# Nanobody substitutions against a DUF4440 domain-containing protein

The target is a DUF4440 domain-containing protein from Alphaproteobacteria.

Target sequence: MGFQDDLTAAATEELDRAMSLGWAQLSKHTPWGDTFEGFTPEGREVCFERAYMWEGGSGGDIRVEVSVYEPRAFEDGVRLTRMITKDGSDG

Starting binder, a nanobody (both chains numbered sequentially as shown): QVQLVESGGGSVQAGGSLRLSCAASGSTSSIRILGWFRQAPGKEREGVAALFVRTGKTYYADSVKGRFTVSLDNAKNTVYLQMNSLKPEDTALYYCAASIRGVGRGGGLFPTRYWGQGTQVTVSA

Predicted structure:
């Protein structure tokens, strides 16, 4: 698996985790997020940043953004987004 | 532990500007997110702006986007909120907030771990 594919797999996994939290929980803290360190599927040490932001105004849909990068190399990282809607539909 | 102290609040006419400051002290090397929340009388506290320390990425509530700018001076461990084109609706107690690394991976939301005491911003018509 190539470098970019490895980071993308890690970001996808964390997007899936964020989507499982649900709109109600995320809405209480948007805009905000979390950070943590971990490993990609191929064992690379990486930093994760998850951000939650309103799409179209407070109380609307929430855009979840996950960035995955090696320490000190954030410009070479991967950033993926997905949307969670208030009515439970995924975007 | 992290201590947060806000300053820079005050009264201003609509259309004016203010700059809030929040000095962080204590175990500041573990801080990963700094930002601002606000609470108006009779309303719930709401997120205003967040800054991710490692990448410098920022996120804003839609109601302040384009008018407010959050920034960080790492050397001083101080986060700022530049508030331009202020409106009466921006009147609130503004809180600095911080989260530290590794706190919330998994099944829960990541509550803000540390709060300042708040600084009052009042915008008159």
């Amino acid at each position: 698996m190539g470098f970019q594919d490895d980071l993308t797999a890690a970001a996808t996994e964390e997007l899936d985790r964020a989507m499982s939290l649900g709109w109600a929980q995320l809405s209480k803290h948007t805009p905000w997020g979390d950070t943590f360190e971990g490993f990609t599927p191929e064992g690379r040490e990486v930093c994760f940043e998850r951000a939650y932001m309103w799409e179209g105004g407070s109380g609307g849909d929430i855009r979840v953004e996950v960035s995955v990068y090696e320490p000190r190399a954030f410009e070479d990282g991967v950033r993926l987004t997905r949307m969670i809607t208030k009515d439970g539909s995924d975007g | 532990q992290v201590q947060l102290v806000e300053s820079g609040g005050g009264s201003v006419q609509a259309g004016g500007s203010l700059r809030l400051s929040c000095a962080a002290s204590g175990s500041t090397s573990s801080i990963r997110i700094l930002g601002w929340f606000r609470q108006a009388p009779g309303k719930e506290r709401e997120g205003v702006a967040a800054l991710f320390v490692r990448t410098g990425k920022t996120y804003y509530a839609d109601s302040v986007k384009g008018r407010f700018t959050v920034s960080l001076d790492n050397a001083k461990n101080t986060v700022y909120l530049q508030m331009n084109s202020l409106k009466p609706e921006d009147t609130a107690l503004y809180y600095c907030a911080a989260s530290i690394r590794g706190v919330g991976r998994g099944g829960g939301l990541f509550p803000t771990r540390y709060w300042g005491q708040g600084t009052q911003v009042t915008v008159s018509a």

Every structure and every binding outcome below is a computational inference, not a laboratory observation.

## L109I

The first mutant changes L109, in the binder's CDR3. In the parent sequence this leucine rests against L21, Q25 and L26 of the target, a largely greasy helical patch.

Once L109I is made, the interaction with the target is predicted to be preserved, about as in the parent sequence. The parent stays as it is. I109 keeps only the L21 contact. Isoleucine is as hydrophobic as leucine and about the same size, which probably explains why so little changes.

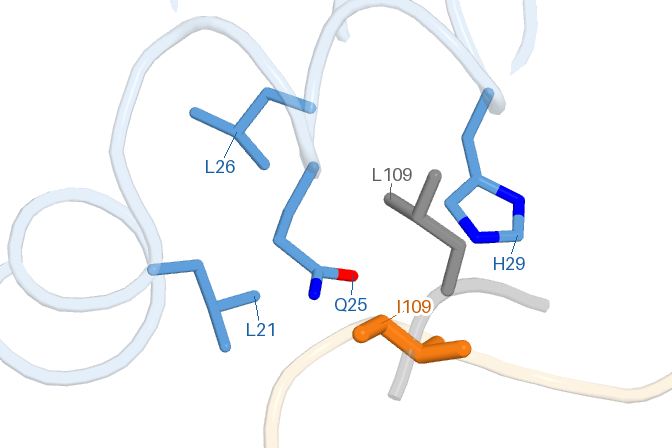
Close-up of L109I with target residues L21, Q25, L26 and H29; the old side chain is gray, the new one orange and the target's residues blue. Each close-up shows one of several predicted models, with close polar atoms joined by dashes; the text follows the consensus of the predictions, so the two can differ.

## R32F

R32 sits in CDR1. Its side chain lies against the target's T35 and forms a salt bridge with the target's E37.

Change: R32F. Predicted effect on the binder's hold on the target: looser. The parent sequence is kept. The model doesn't settle on a reliable placement for this mutant, so there are no new contacts to read. A reasonable inference is that phenylalanine, having no charge, can't replace the pairing with E37.

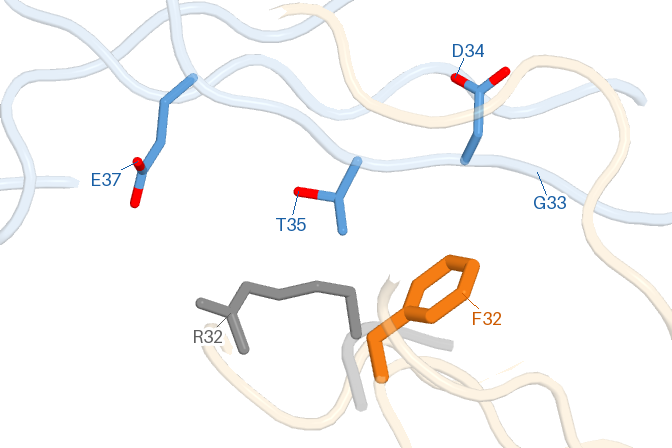
Close-up of R32F with target residues G33, D34, T35 and E37.

## F52S

F52, in CDR2, is a broad aromatic contact in the parent sequence, touching G33, T35, E49 and A51 of the target.

Once F52S is introduced, the binder becomes a much weaker binder, according to the prediction, and the substitution is dropped. Again the modelled placement is too uncertain to list contacts. The likely reason is size and polarity: serine is small and polar, and can't cover the surface that the phenyl ring covers.

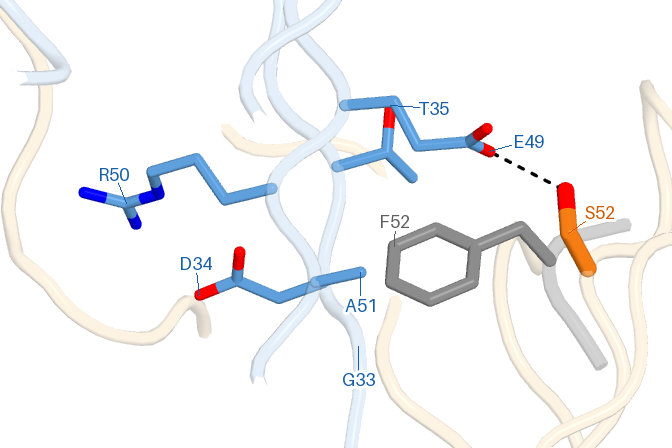
Close-up of F52S with target residues G33, D34, T35, E49, R50 and A51.

## L109F

This mutant returns to L109 in CDR3, still a leucine touching L21, Q25 and L26 of the target.

Once L109F is made, the interaction with the target is predicted to be strengthened. L109F is carried forward into the parent sequence. F109 now reaches R17, A18, L21 and R50. Nearby, the binder's F110 gains contacts with L21 and L26, and the backbone of G108 hydrogen-bonds to R50. The larger aromatic side chain probably helps by covering more of the target than leucine does.

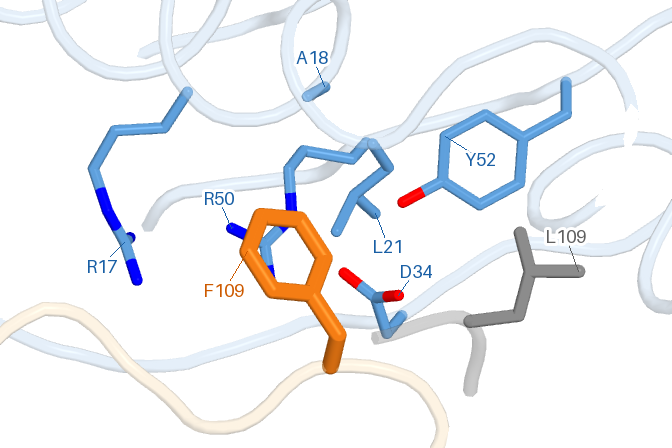
Close-up of L109F, the old binder laid onto the new pose, with target residues R17, A18, L21, D34, R50 and Y52.

## R54V + G102R

Two substitutions arrive together. R54, in CDR2, is now only in marginal contact with the target's E37, E49, Y69 and F74. G102, in CDR3, pairs backbone to backbone with the target's T35.

Change: R54V and G102R. Predicted effect on the binder's hold on the target: tighter. Both are carried forward. V54 settles against Y69. R102 keeps the backbone pairing with T35, touches D34 and F36, and forms a salt bridge with D34, though it also sits near the like-charged R50. The binder's P111 gains G33, while R32 loses its salt bridge with E37 and the backbone hydrogen bonds from G108 to R50 and from F110 to D34 disappear. A nonpolar valine beside an aromatic tyrosine may be part of the gain, but this mutant can't divide the credit.

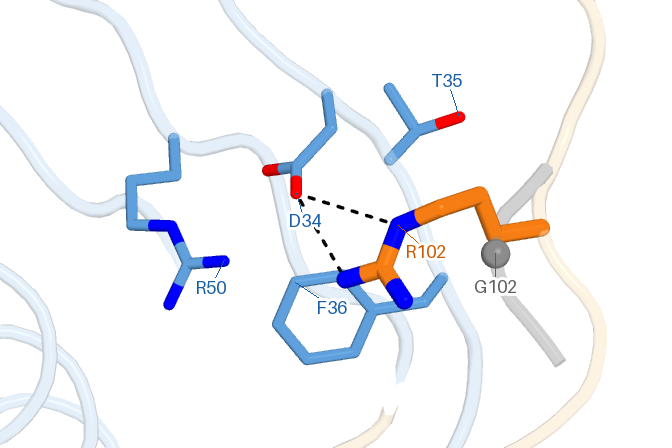
Close-up of G102R with target residues D34, T35, F36 and R50.

## T55K + S99E

T55, in CDR2, hydrogen-bonds to the target's E49 and touches E49, Y69 and F74. S99, in CDR3, hydrogen-bonds to the target's W32 and lies against it.

Once T55K and S99E are introduced, the binder is predicted to become a much weaker binder, so neither is kept. K55 still touches E49 and F74 but loses Y69 and the hydrogen bond. E99 keeps its hydrogen bond to W32 but loses the closer packing. Elsewhere, R102 loses its backbone pairing with T35, F110 loses L26 and P111 loses G33; D62 touching G57 is the one gain. Larger, charged side chains may fit poorly where small polar ones sat, but which substitution does more harm is unresolved.

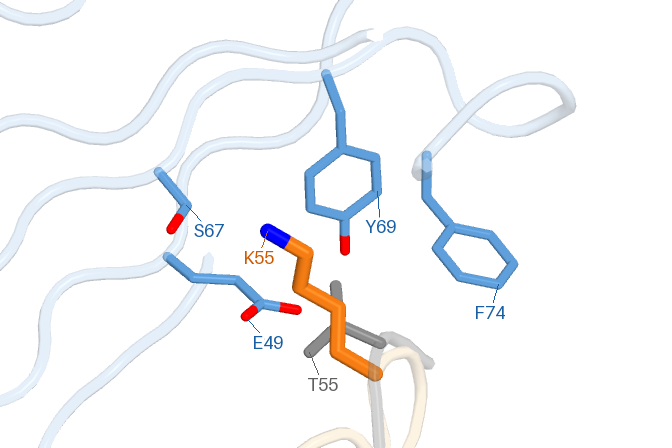
Close-up of T55K with target residues E49, S67, Y69 and F74.

## I33L + F52Y

I33, in CDR1, nestles against W32, G33, D34 and T35 of the target. F52, in CDR2, touches T35, E49 and A51.

Once I33L and F52Y are made, the interaction with the target is predicted to be badly undermined, and the parent sequence stands. L33 keeps W32 and G33 but loses D34 and T35. The binder's Y52 keeps E49 and A51, loses T35, and its side chain hydrogen-bonds to the backbone of R50. S99 also loses its contacts with W32, and R102 its backbone pairing with T35, while D62 gains G57. Both substitutions are mild on paper; the change in side-chain shape at 33 and the added polar hydroxyl at 52 are both candidate causes.

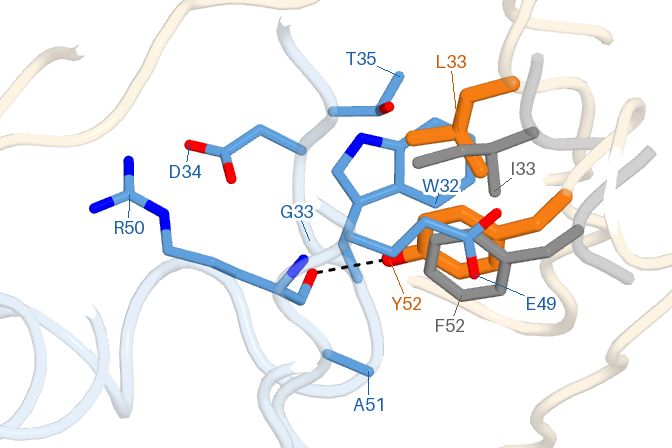
Close-up of F52Y and I33L with target residues W32, G33, D34, T35, E49, R50 and A51.

## V54R + F109L

This mutant reverses two earlier substitutions. V54 lies against the target's Y69. F109 touches R17, L21 and R50, and its backbone hydrogen-bonds to the target's Y52.

Change: V54R and F109L. Predicted effect on the binder's hold on the target: much looser. Neither is kept. R54 gains a salt bridge with E37, and L109 retains every listed contact of F109. K57 gains a hydrogen bond to S67 and the backbone of R105 one to R17, but R102 loses its backbone pairing with T35, and D62 comes near the like-charged E55. Leucine's smaller, non-aromatic side chain may fill the site less well, though the pair can't be separated. The new salt bridge, at any rate, doesn't rescue the mutant.

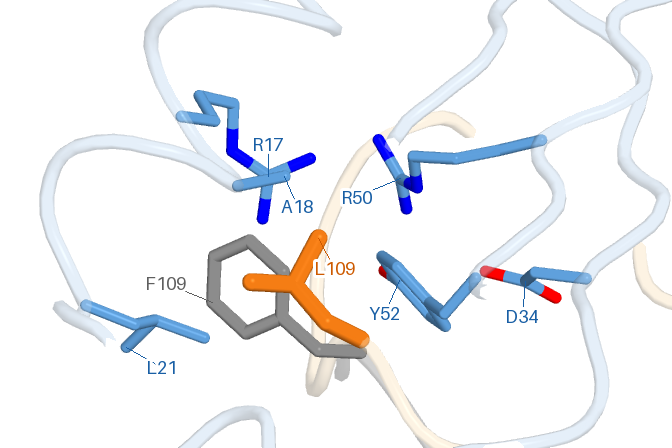
Close-up of F109L with target residues R17, A18, L21, D34, R50 and Y52.

## S99Y + G106K

Both positions are in CDR3. S99 hydrogen-bonds to the target's W32 and rests against it, while G106 only grazes R17.

Once S99Y and G106K are introduced, the binder is expected to become a much weaker binder. The parent sequence is unchanged. Y99 still touches W32 but without the hydrogen bond, and K106 finds no lasting contact. F110 loses L21, L26 and the target's Y52. Tyrosine's bulk in place of a small serine may disturb the loop, and lysine brings positive charge near R17; the two effects remain entangled.

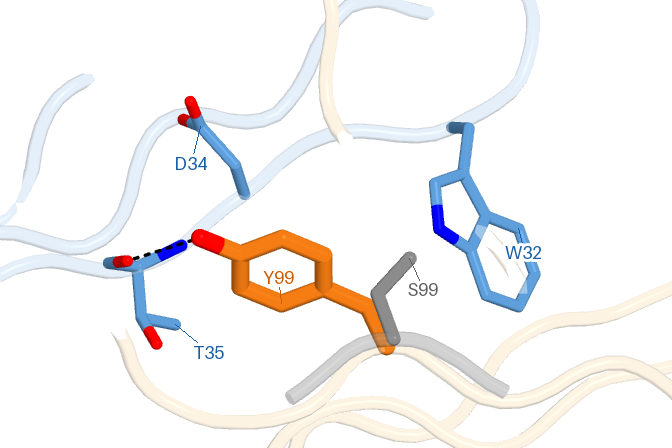
Close-up of S99Y with target residues W32, D34 and T35.

## R32G

R32, in CDR1, no longer has its salt bridge with E37 in the current parent sequence. What remains is a contact with the target's T35.

Once R32G is made, the interaction with the target is predicted to be greatly strengthened, and R32G joins the parent sequence. G32 itself has only a trace of contact with T35. The gains lie elsewhere: F52 reaches R50, R101 reaches T35, and the backbone of R105 hydrogen-bonds to R17. With its charge partner already gone, the arginine probably had little left to lose, but the contacts don't fully explain so large a gain.

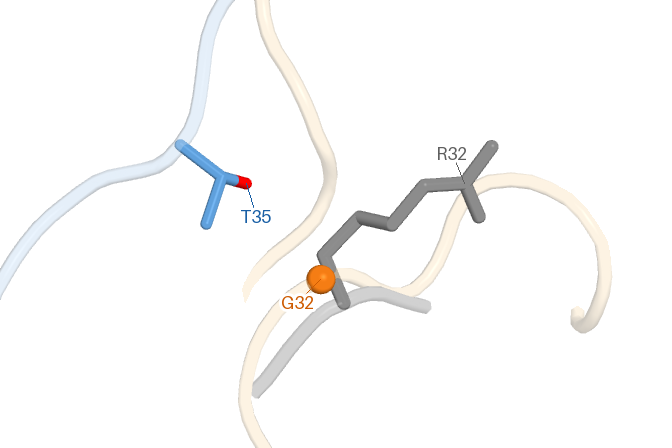
Close-up of R32G with target residue T35.

## F52Y

Here the tyrosine is tried alone. F52, in CDR2, now touches T35, E49, R50 and A51 of the target.

Change: F52Y. Predicted effect on the binder's hold on the target: looser. Phenylalanine stays. The new side chain keeps all four contacts and adds hydrogen bonds to the backbones of G33 and R50, while F109 loses its backbone hydrogen bond to the target's own Y52. Extra hydrogen bonds evidently don't guarantee a better prediction; the added polar hydroxyl may simply suit this site less than a plain ring.

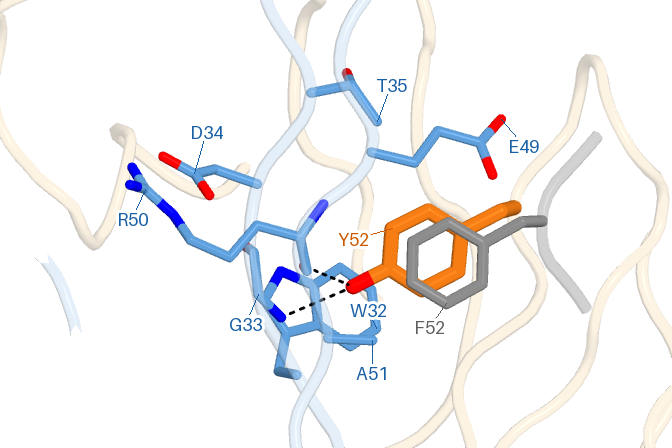
Close-up of F52Y with target residues W32, G33, D34, T35, E49, R50 and A51.

## R105L

R105, in CDR3, is richly connected. It forms salt bridges with the target's E13 and E14, touches E14, F36, G38 and F48, and hydrogen-bonds through its side chain to the backbone of F39 and through its own backbone to R17. It also sits near R17's like charge.

Once R105L is introduced, the binder is predicted to become neither a clearly tighter nor a clearly weaker binder, and the parent sequence is retained. L105 touches only F39. R101 loses E37, and R102 loses both its salt bridge with D34 and its closeness to R50. In return, D62 hydrogen-bonds to the backbone of G56, and the backbone of F109 to D34. Losing the glutamate pairings may be partly offset by relief from R17, but the contacts alone would suggest a bigger cost.

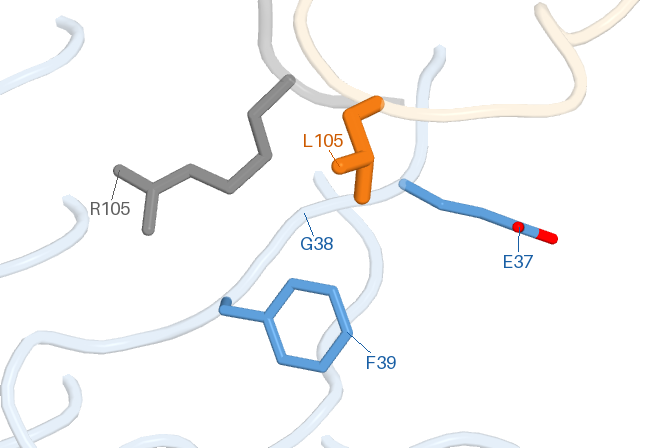
Close-up of R105L, the old binder laid onto the new pose, with target residues E37, G38 and F39.

## F110A

F110, in CDR3, covers L21, Q25, L26, H29 and Y52 of the target.

Once F110A is made, the interaction with the target is predicted to be preserved, roughly as in the parent sequence, which doesn't change. A110 touches only H29. I33 loses D34 and T35, and R105 its backbone hydrogen bond to R17. Against that, K57 forms a salt bridge with E65, D62 hydrogen-bonds to the backbone of G56, and the backbone of G108 to R50. These gains may compensate, though the contacts don't prove it.

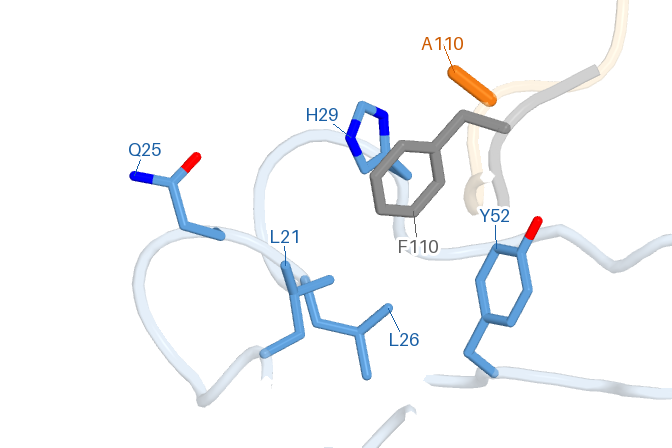
Close-up of F110A with target residues L21, Q25, L26, H29 and Y52.

## F110I

The same phenylalanine, with the same five target contacts, is now exchanged for a branched aliphatic residue.

Change: F110I. Predicted effect on the binder's hold on the target: looser. F110 remains. I110 keeps H29 and Y52, more than alanine does, and there are gains elsewhere: a salt bridge from K57 to E65, D62 touching G57, and a hydrogen bond from R113 to H29. The contacts don't explain why isoleucine fares worse than the smaller alanine, so lost size alone isn't an adequate reason.

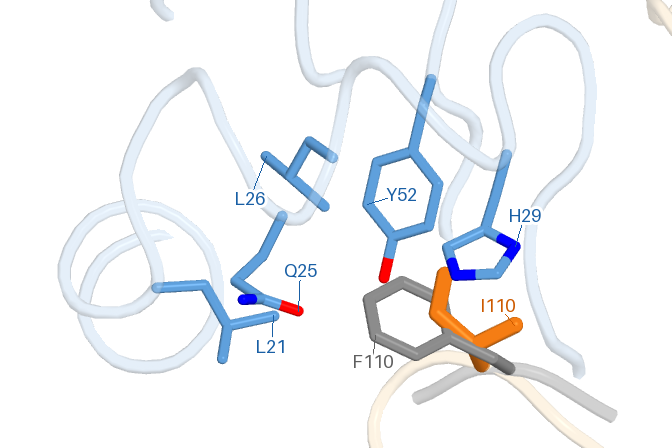
Close-up of F110I with target residues L21, Q25, L26, H29 and Y52.

## I33G

I33, in CDR1, lies against W32, G33, D34 and T35 of the target.

Once I33G is introduced, the binder is predicted to become a much weaker binder, and the substitution is rejected. G33 of the binder retains only a faint contact with W32. F110 loses L26 and Y52, and P111 loses the target's G33; a hydrogen bond from D62 to the backbone of G57 is the only gain. Glycine has no side chain to supply the hydrophobic contact, which is the likely reason.

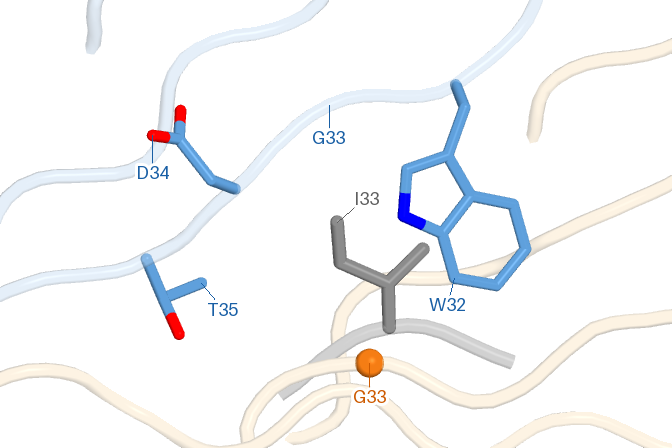
Close-up of I33G with target residues W32, G33, D34 and T35.

## V54A + R102P

V54, in CDR2, touches the target's Y69 and F74. R102, in CDR3, has a salt bridge with D34, backbone pairing with T35 and E37, and contact with F36, with R50's like charge nearby.

Once V54A and R102P are made, the interaction with the target is predicted to be undermined, so both are set aside. A54 and P102 keep only slight contacts, with E49 and Y69 and with T35 and F36 respectively. I33 loses T35, F52 loses R50, and T55 loses its backbone hydrogen bond to E49. K57 gains a salt bridge with E65, D62 a hydrogen bond to the backbone of G56, and G108 a backbone hydrogen bond to R50. Proline is generally poor at backbone pairing, a plausible contributor, but alanine's smaller side chain may matter too.

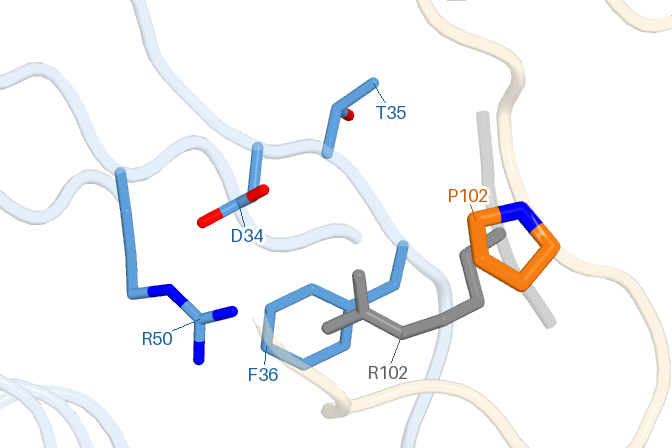
Close-up of R102P with target residues D34, T35, F36 and R50.

## L34F

L34, in CDR1, sits at the margin, with only slight contact with the target's W32.

Change: L34F. Predicted effect on the binder's hold on the target: neither clearly tighter nor looser. Leucine is retained. F34 makes the same slight contact, though A50 loses W32. One hydrophobic residue replaces another where little touches the target, so a small effect is unsurprising.

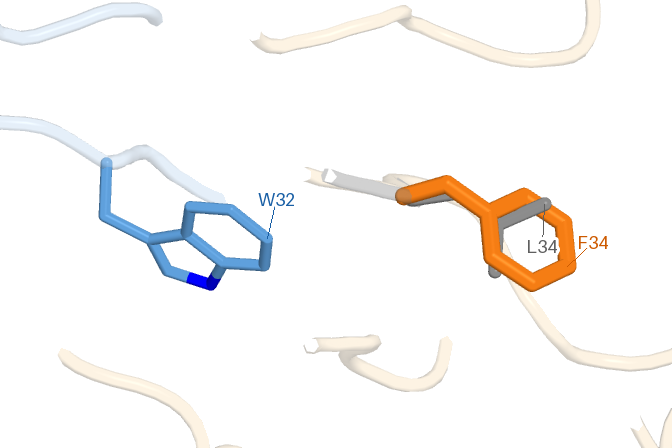
Close-up of L34F with target residue W32.

## F52S, in the current parent

Serine is tried again at CDR2 position 52, now that the parent sequence has changed. F52 touches T35, E49, R50 and A51 of the target.

Once F52S is introduced, the binder is again predicted to become a much weaker binder, and F52 stays. This time the placement is readable: S52 hydrogen-bonds to E49. K57 gains a salt bridge with E65, and Y59 exchanges its hydrogen bond to E65 for one to E49. T55 loses its backbone hydrogen bond to E49, and S99 its hydrogen bond to W32. The polar gains probably don't repay the loss of the large aromatic surface.

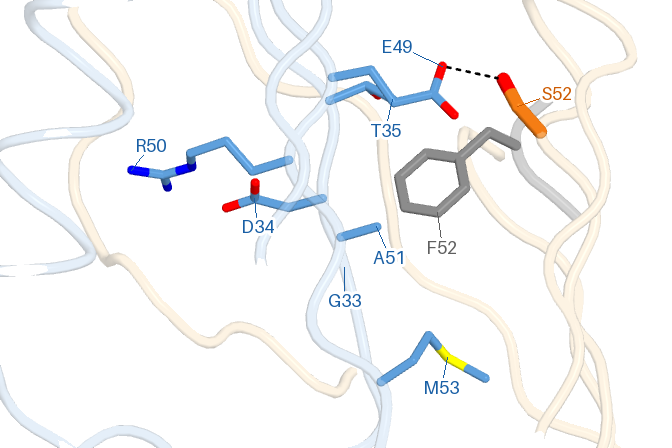
Close-up of F52S with target residues G33, D34, T35, E49, R50, A51 and M53.

## R102E

R102, in CDR3, pairs with D34 by charge and with T35 and E37 through its backbone. It also touches F36 and sits near R50.

Once R102E is made, the interaction with the target is predicted to be preserved, about as in the parent sequence, and arginine is kept. E102 lies against D34 despite the like charge and holds its backbone pairing with T35. R105 gains F39 and a salt bridge with E45, and G106 gains backbone pairing with E37; R101 loses T35 and E37, and G104 its backbone pairing with E37. The retained pairing and the new salt bridge may balance the charge reversal.

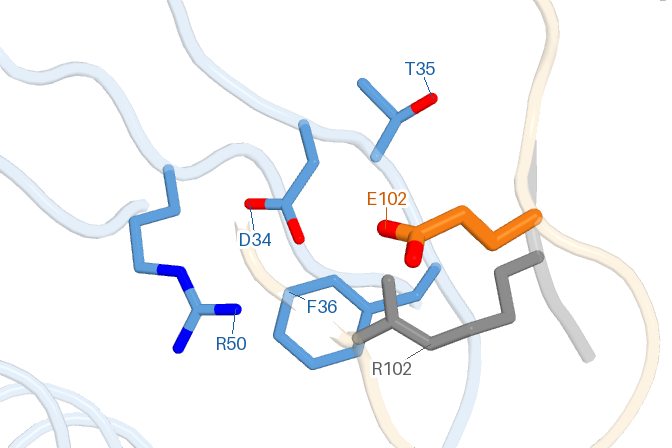
Close-up of R102E with target residues D34, T35, F36 and R50.

## The best design

The best design overall carries R32G, R54V, G102R and L109F, and is predicted to bind much more tightly than the starting nanobody.

Final binder sequence: QVQLVESGGGSVQAGGSLRLSCAASGSTSSIGILGWFRQAPGKEREGVAALFVVTGKTYYADSVKGRFTVSLDNAKNTVYLQMNSLKPEDTALYYCAASIRRVGRGGGFFPTRYWGQGTQVTVSA

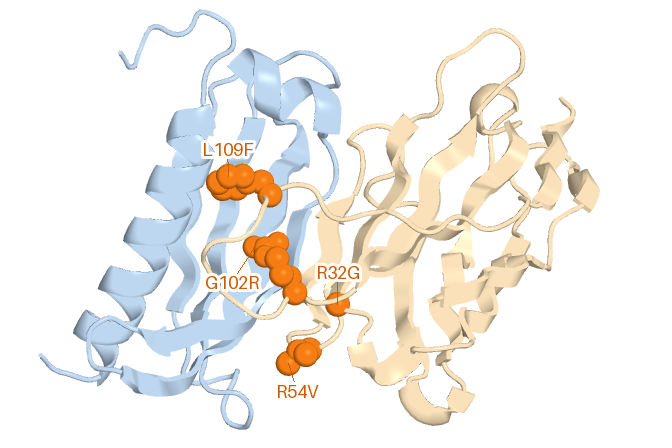
The whole final complex, with the target pale blue, the binder pale orange and the side chains that differ from the start shown as orange spheres.

## What this target wants from a binder

The predictions favor a hydrophobic core with a few well-placed polar contacts around it. Position 52 gives the clearest lesson: keep phenylalanine against T35, E49, R50 and A51. Serine is much worse in both backgrounds, and tyrosine is worse even alone. Position 33 wants a hydrophobic side chain against W32 to T35. Glycine is much worse there, while leucine was tested only alongside F52Y.

At 109, phenylalanine is favored over leucine, and isoleucine offers no gain over leucine. At 54, valine beside Y69 and F74 looks suitable, but arginine and alanine were each judged only in company. The same caution applies to keeping T55 and S99, whose replacements with larger side chains came in losing pairs.

Position 32 favors glycine once its salt bridge is gone; phenylalanine was worse in the original setting. Position 102 tolerates either charge, perhaps because its backbone pairing with T35 survives, so proline is a doubtful choice. R105 looks important by its contacts, yet leucine does about as well. F110 can become alanine at little predicted cost, but not isoleucine, for reasons the contacts leave open.

Above all, avoid trading hydrophobic surface at 33 or 52 for polarity or empty space, and don't count on a new salt bridge or hydrogen bond to repay the loss.